The target was acireductone dioxygenase (Fe(2+)-requiring) from Owenia fusiformis.

Target sequence: MVKAWYLGSDLYQKDSNDVLTPEEITKKTGVQIFKMDVDSYKDDSRFKSVIEEKKLFFSDVYNNPADCTEEQVKFFLKEHIHEDDEVRLVLDGACCMDVRDKDDKWIRLRVTKGDMVVLPPGLYHRGLIDEYLQMLRMFENKELWVAVYRPAADDNIVHKKYLESRRAIEAN

Starting nanobody (VHH), numbered sequentially rather than by an antibody scheme: QVQLVESGGGLVRTGGSLRLSCAASGSTGYLKIFKWYRQAPGLQREWIATIWWGGSVSYASSVEGRFTGSRENEETVYLYLNNLEPEDTAVYYCEVLIIAEIKMYWGQGTQVTVSS

All structures and changes in binding described here were computed, and none was measured.

## Variant 1: positions 54 and 56

The p.Gly54Asp/p.Ser56Tyr variant was predicted to bind the target far worse than the starting baseline. In the binder's CDR2, Gly54 had grazed target Asp130 and Glu131, and Ser56 had hydrogen-bonded to Glu131. The variant could not be placed reliably on the target. An added carboxylate beside two acidic residues may have been repelled, although the bulky tyrosine could also have contributed.

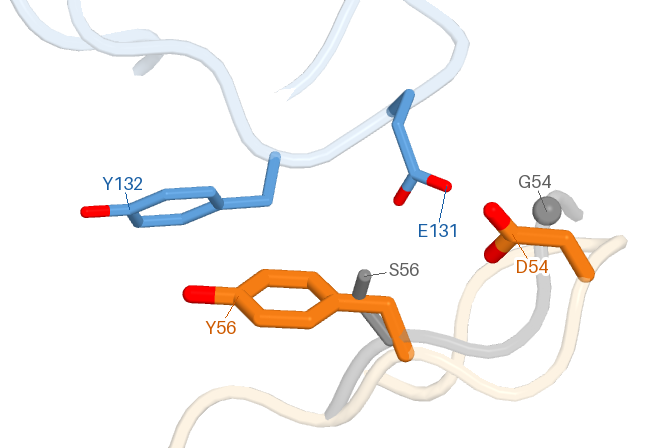
Substitutions p.Gly54Asp/p.Ser56Tyr overlaid on the baseline pose near target Glu131 and Tyr132, with old side chains gray, new ones orange and target residues blue. In every panel, a dashed line is a polar contact in that particular model; the text follows the consensus of the predictions, so the two can differ.

## Variant 2: position 97

According to the calculations, p.Leu97Tyr severely compromised binding. Leu97, in CDR3, had rested against Glu70 and Val73 of a target helix. No dependable complex emerged with tyrosine, suggesting that a long, rigid aromatic side chain did not fit the space leucine had occupied.

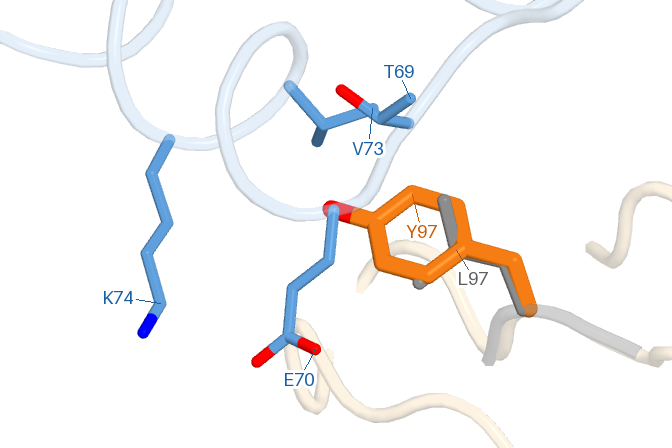
Substitution p.Leu97Tyr overlaid on the baseline pose beside target Glu70 and Val73.

## Variant 3: positions 29 and 30

For p.Gly29Ser/p.Tyr30Arg, predicted binding suffered greatly. Both CDR1 residues had faced target Tyr12, Gly29 only marginally and Tyr30 in direct contact. The variant's placement was uncertain. Losing the contact between two aromatic residues was a plausible cause, but an effect of losing glycine's backbone freedom could not be excluded.

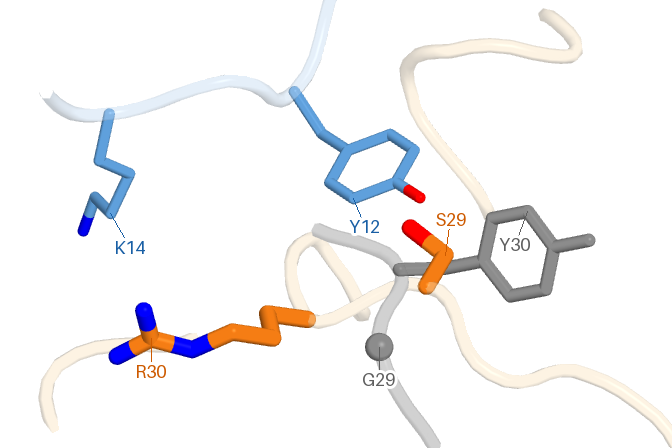
Substitutions p.Gly29Ser/p.Tyr30Arg overlaid on the baseline pose near target Tyr12 and Lys14.

## Variant 4: position 31

When the binder took on p.Leu31Pro, the result was a predicted improvement in binding. Leu31, in CDR1, had touched target Tyr12 and Lys14, whereas proline touched Tyr12 and Asp130. Binder Tyr30 now reached Lys14 and hydrogen-bonded to its backbone, and binder Ile33 met Asp130, while CDR3 lost contacts with target Val73 and Thr69. Proline restricts the backbone and may have held CDR1 in a shape that presented its neighbours better. This variant became the baseline.

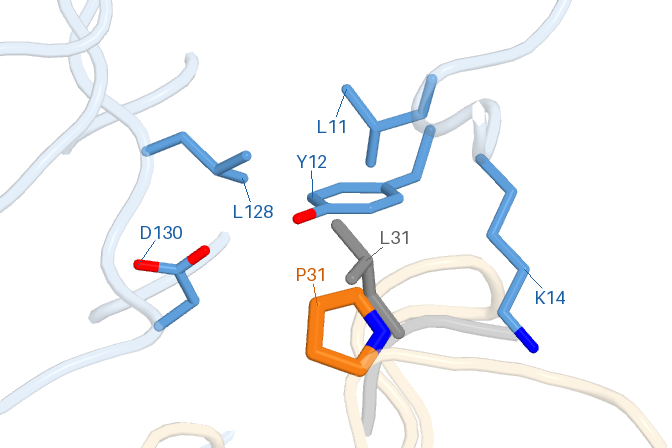
Substitution p.Leu31Pro with target Tyr12, Lys14 and Asp130.

## Variant 5: positions 54 and 102

With p.Gly54Ile/p.Ile102Tyr, the binder was expected to bind much less avidly. The backbone hydrogen bond from Gly54 to target Glu131 gave way to a simple contact through isoleucine. In CDR3, Tyr102 kept the contacts of Ile102 with target Val73, Lys74 and Leu77 but lost Leu11. Binder Tyr30 also let go of target Lys14, and Pro31 of Asp130, although Trp53 and Ile99 found new contacts with target Lys14 and Tyr12, respectively. The two larger side chains seemed to have shifted the interface, but their effects could not be separated.

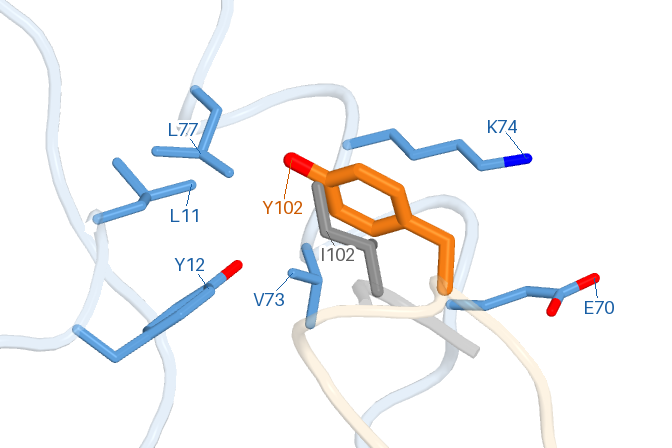
Substitution p.Ile102Tyr with target Leu11, Val73, Lys74 and Leu77.

## Variant 6: position 30

The p.Tyr30Gln variant bound far worse in the prediction. Binder Tyr30 had lain along target Tyr12, Gln13 and Lys14, with a hydrogen bond to the Lys14 backbone. Glutamine can also form hydrogen bonds, yet it yielded no credible binding arrangement, which suggested that this target loop needed the broad surface and reach of tyrosine.

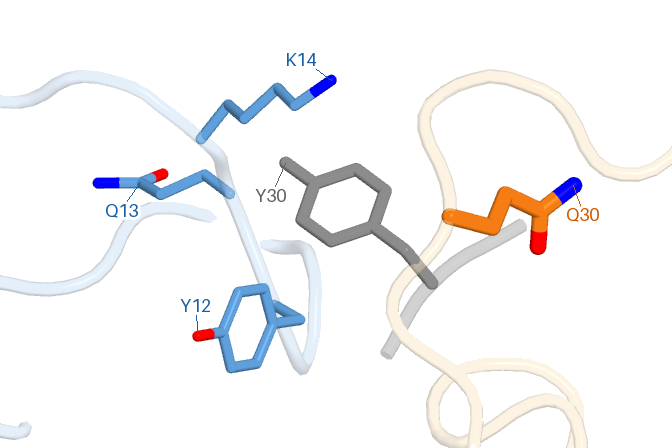
Substitution p.Tyr30Gln overlaid on the baseline pose along target Tyr12, Gln13 and Lys14.

## Variant 7: position 103

In the calculations, p.Lys103Pro appeared to compromise binding severely. Lys103, in CDR3, had only brushed target Glu70, so its contacts did little to explain why the variant could not be positioned with confidence. Proline removes both the positive charge and a backbone hydrogen-bond donor, and it may have distorted the loop between the contacting residues Ile102 and Met104.

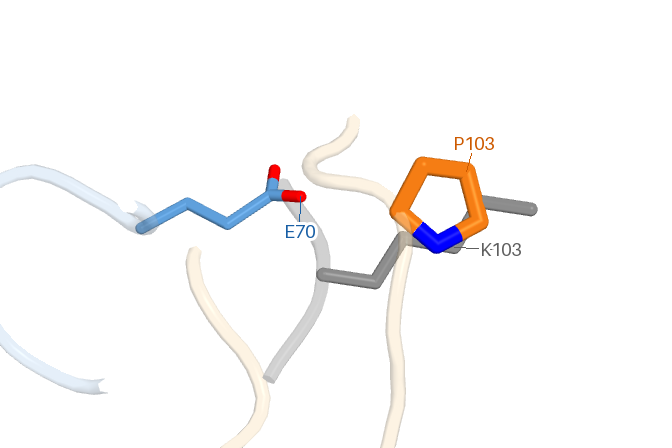
Substitution p.Lys103Pro overlaid on the baseline pose near target Glu70.

## Variant 8: position 35

In the case of p.Lys35Met, computed binding suffered heavily. Binder Lys35, in CDR1, had formed a salt bridge with target Asp67 and a hydrogen bond to the Cys68 backbone. Methionine is similar in length but has no charged amino group to make either interaction. The absence of a reliable complex pointed to that group as an anchor.

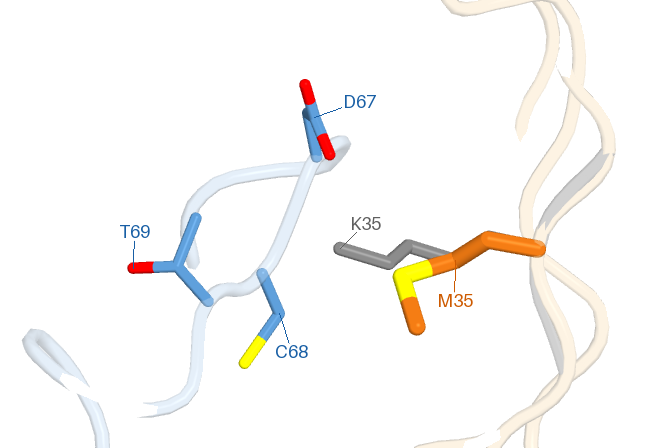
Substitution p.Lys35Met overlaid on the baseline pose beside target Asp67 and Cys68.

## Variant 9: positions 30 and 56

Introducing p.Tyr30Leu/p.Ser56Asn resulted in a large predicted loss of binding. The substitutions removed the tyrosine lying along target Tyr12 to Lys14 and the serine bonded to target Glu131, and left the binder's position unresolved. Leucine has neither a ring nor a hydroxyl. Since replacing Tyr30 alone had been enough for a comparable loss, little could be concluded about asparagine.

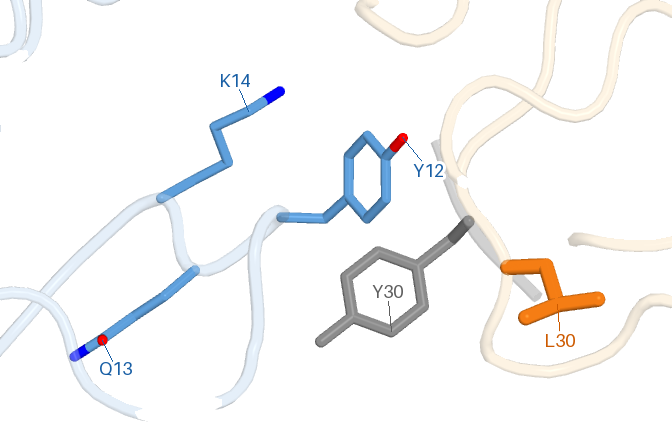
Substitution p.Tyr30Leu with target Tyr12, Gln13 and Lys14.

## Variant 10: positions 30 and 104

With p.Tyr30Arg/p.Met104Ser, the binder was modelled as binding far less avidly, and no trustworthy complex was obtained. Arginine displaced the tyrosine on the target's Tyr12 loop and could have brought a positive charge close to target Lys14. Serine shortened the CDR3 side chain that had touched target Glu70, but its effect was obscured by the loss of Tyr30.

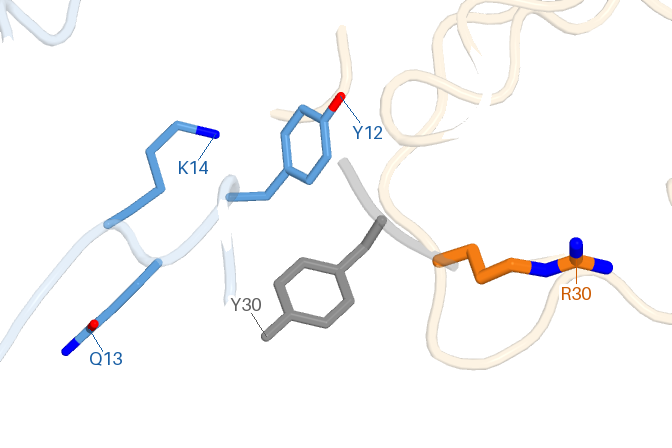
Substitution p.Tyr30Arg with target Tyr12, Gln13 and Lys14.

## Variant 11: positions 31 and 35

The p.Pro31Met/p.Lys35Met variant was computed to bind much worse, without settling into a definite orientation. It gave up the proline touching target Tyr12 and Asp130, and the lysine bonded to target Asp67 and Cys68. Because p.Lys35Met had caused a large loss by itself, the cost of a flexible methionine at position 31 remained unknown.

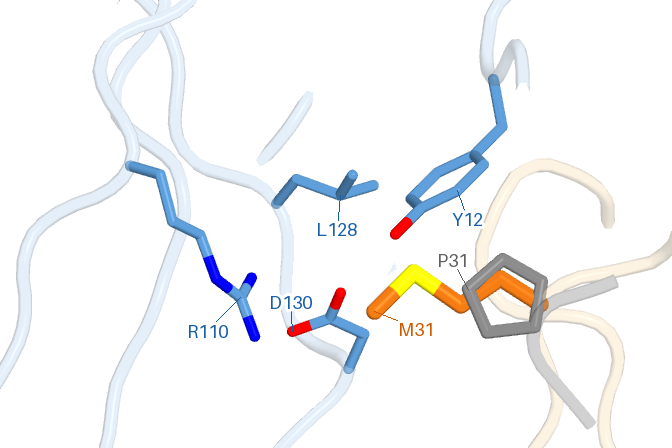
Substitution p.Pro31Met overlaid on the baseline pose near target Tyr12 and Asp130.

## Variant 12: positions 30 and 31

By the same modelling, p.Tyr30Arg/p.Pro31Leu greatly weakened binding, and its geometry was indeterminate. The reversion to leucine removed the proline contacting target Tyr12 and Asp130. The starting design had formed a complex with Leu31, however, so arginine in place of the tyrosine bonded to target Lys14 was the likelier main cause.

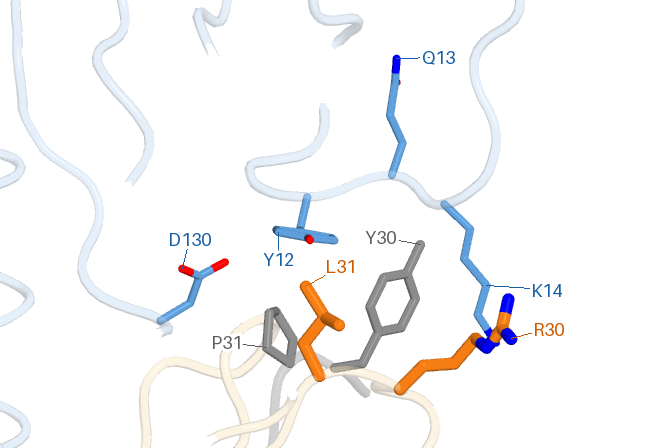
Substitutions p.Tyr30Arg/p.Pro31Leu overlaid on the baseline pose near target Tyr12, Lys14 and Asp130.

## Variant 13: position 104

As for p.Met104Tyr, predicted binding fell sharply. Binder Met104 had leaned on Glu70 in the target helix, and tyrosine produced no convincing arrangement in its place. A flexible chain can bend around a neighbouring surface, whereas a wide, rigid ring may have crowded it.

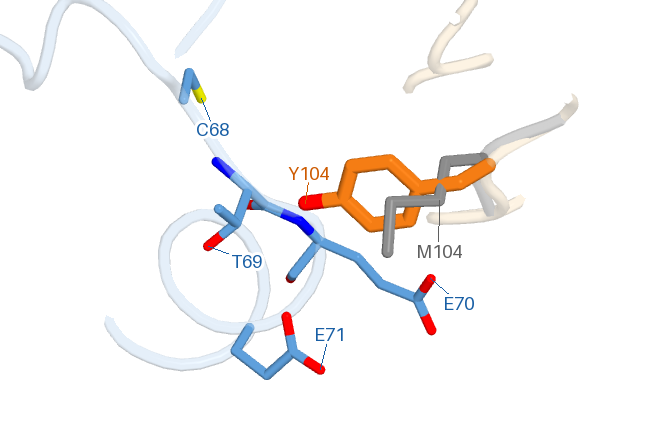
Substitution p.Met104Tyr overlaid on the baseline pose near target Thr69 and Glu70.

## Variant 14: position 102

When the binder acquired p.Ile102Thr, the result was a large loss of predicted binding. Ile102 had sat among target Leu11, Val73, Leu77 and Lys74, a mostly hydrophobic patch. Threonine retains the branched shape but is smaller and polar. The variant could not be located securely on the target, probably because it filled this patch poorly and brought a hydroxyl into it.

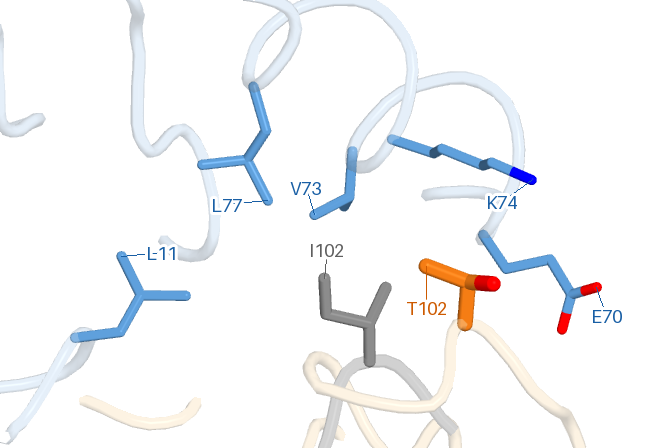
Substitution p.Ile102Thr with target Leu11, Val73, Lys74 and Leu77.

## Variant 15: positions 56 and 104

With p.Ser56His/p.Met104Thr, the binder was predicted to bind more avidly. His56 exchanged the serine's hydrogen bond to target Glu131 for contact with Tyr132. Thr104 hydrogen-bonded to target Glu70 through both backbone and side chain, where methionine had merely touched it. Binder Lys35 traded its salt bridge with target Asp67 for a bond to that residue's backbone, and binder Tyr37 lost its bond to Asp67. Contact with target Asp130 was gained by Ile99 and lost by Pro31. A ring beside Tyr132 and a hydroxyl beside Glu70 both seemed well matched, but neither could be credited alone. Both substitutions entered the baseline.

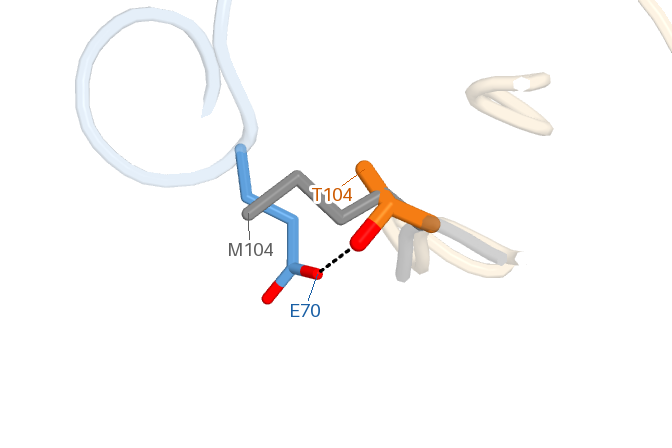
Substitution p.Met104Thr with target Glu70.

## Variant 16: positions 54 and 58

The p.Gly54Glu/p.Ser58Ala variant was predicted to bind worse. In CDR2, Glu54 lost the glycine's backbone bond to target Glu131 and placed a like charge near it. Ala58 touched target Pro65, where serine had touched Ala66. Binder Lys35, Trp47 and Thr50 likewise shifted toward Pro65 and Ala66, with the first two leaving Asp67. Charge repulsion was a plausible cause, though slippage along this target loop may also have mattered.

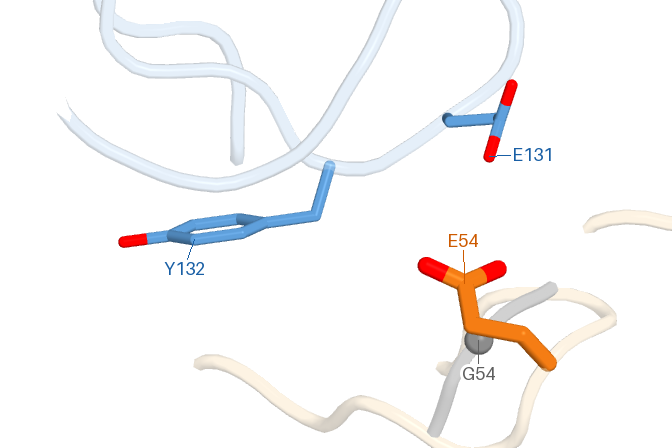
Substitution p.Gly54Glu with target Glu131 and Tyr132.

## Variant 17: positions 31 and 104

According to the calculations, p.Pro31Lys/p.Thr104Arg compromised binding. Lys31 formed a salt bridge with target Asp130 but gave up the proline's contact with Tyr12, and Arg104 replaced the threonine's hydrogen bonds to target Glu70 with another salt bridge. Binder Lys35 and Tyr37 regained their earlier bonds to target Asp67, while Trp53 lost a backbone bond to Glu131. Long charged side chains are costly to desolvate and immobilize, which may explain why the added ion pairs did not compensate.

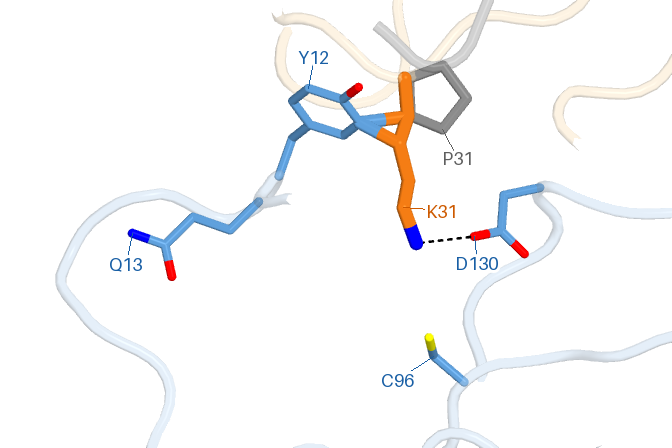
Substitution p.Pro31Lys with target Tyr12 and Asp130.

## Variant 18: positions 35 and 56

For p.Lys35Asp/p.His56Tyr, predicted binding suffered severely, and no reliable complex was found. Aspartate could not reproduce the bonds from Lys35 to the backbone of target Asp67 and Cys68, and it would have set a negative charge near Asp67. Tyrosine enlarged the ring facing target Tyr132. The charge reversal seemed sufficient explanation, although tyrosine at position 56 was never examined alone.

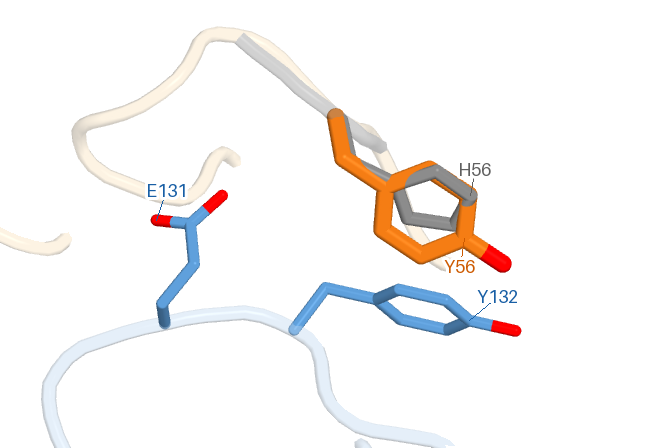
Substitution p.His56Tyr overlaid on the baseline pose near target Glu131 and Tyr132.

## The resulting design and the target's preferences

The best design was variant 15, which carried p.Leu31Pro/p.Ser56His/p.Met104Thr. It was predicted to bind far better than the starting nanobody, and its interface was modelled with confidence.

Final sequence: QVQLVESGGGLVRTGGSLRLSCAASGSTGYPKIFKWYRQAPGLQREWIATIWWGGHVSYASSVEGRFTGSRENEETVYLYLNNLEPEDTAVYYCEVLIIAEIKTYWGQGTQVTVSS

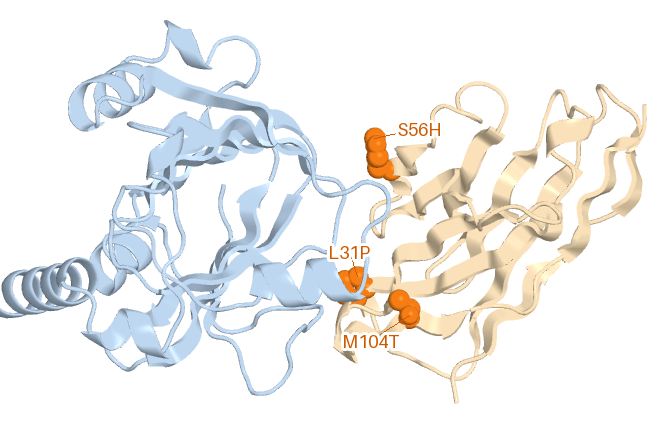
The whole final complex, with the target pale blue, the binder pale orange and the side chains that differ from the start shown as orange spheres.

Against the target's Tyr12 to Lys14 loop, the predictions favored tyrosine at binder position 30 followed by a rigid proline. Against target Ala66 to Cys68, they favored the hydrogen-bonding amino group of Lys35, with or without a salt bridge. Binder Trp47, Thr50 and Trp52 also met this loop, and Trp52 extended to target Ile129, Glu131 and Tyr132, but these three binder positions were never varied.

Along the target helix, the predictions favored aliphatic side chains at binder positions 97 and 102. Near target Glu131, they favored keeping Gly54 and its backbone hydrogen bond. A small hydrogen-bonding threonine at 104, facing target Glu70, and histidine at 56, facing target Tyr132, were favored as a pair.

The predictions disfavored replacing Tyr30 or Lys35, putting tyrosine at 97 or 104, a small polar residue at 102, or proline at 103. Acidic or bulky residues at 54 also accompanied predicted losses, though always alongside another substitution. Even against these acidic patches, compact and well-fitted side chains at 31 and 104 were favored over long ones that added salt bridges.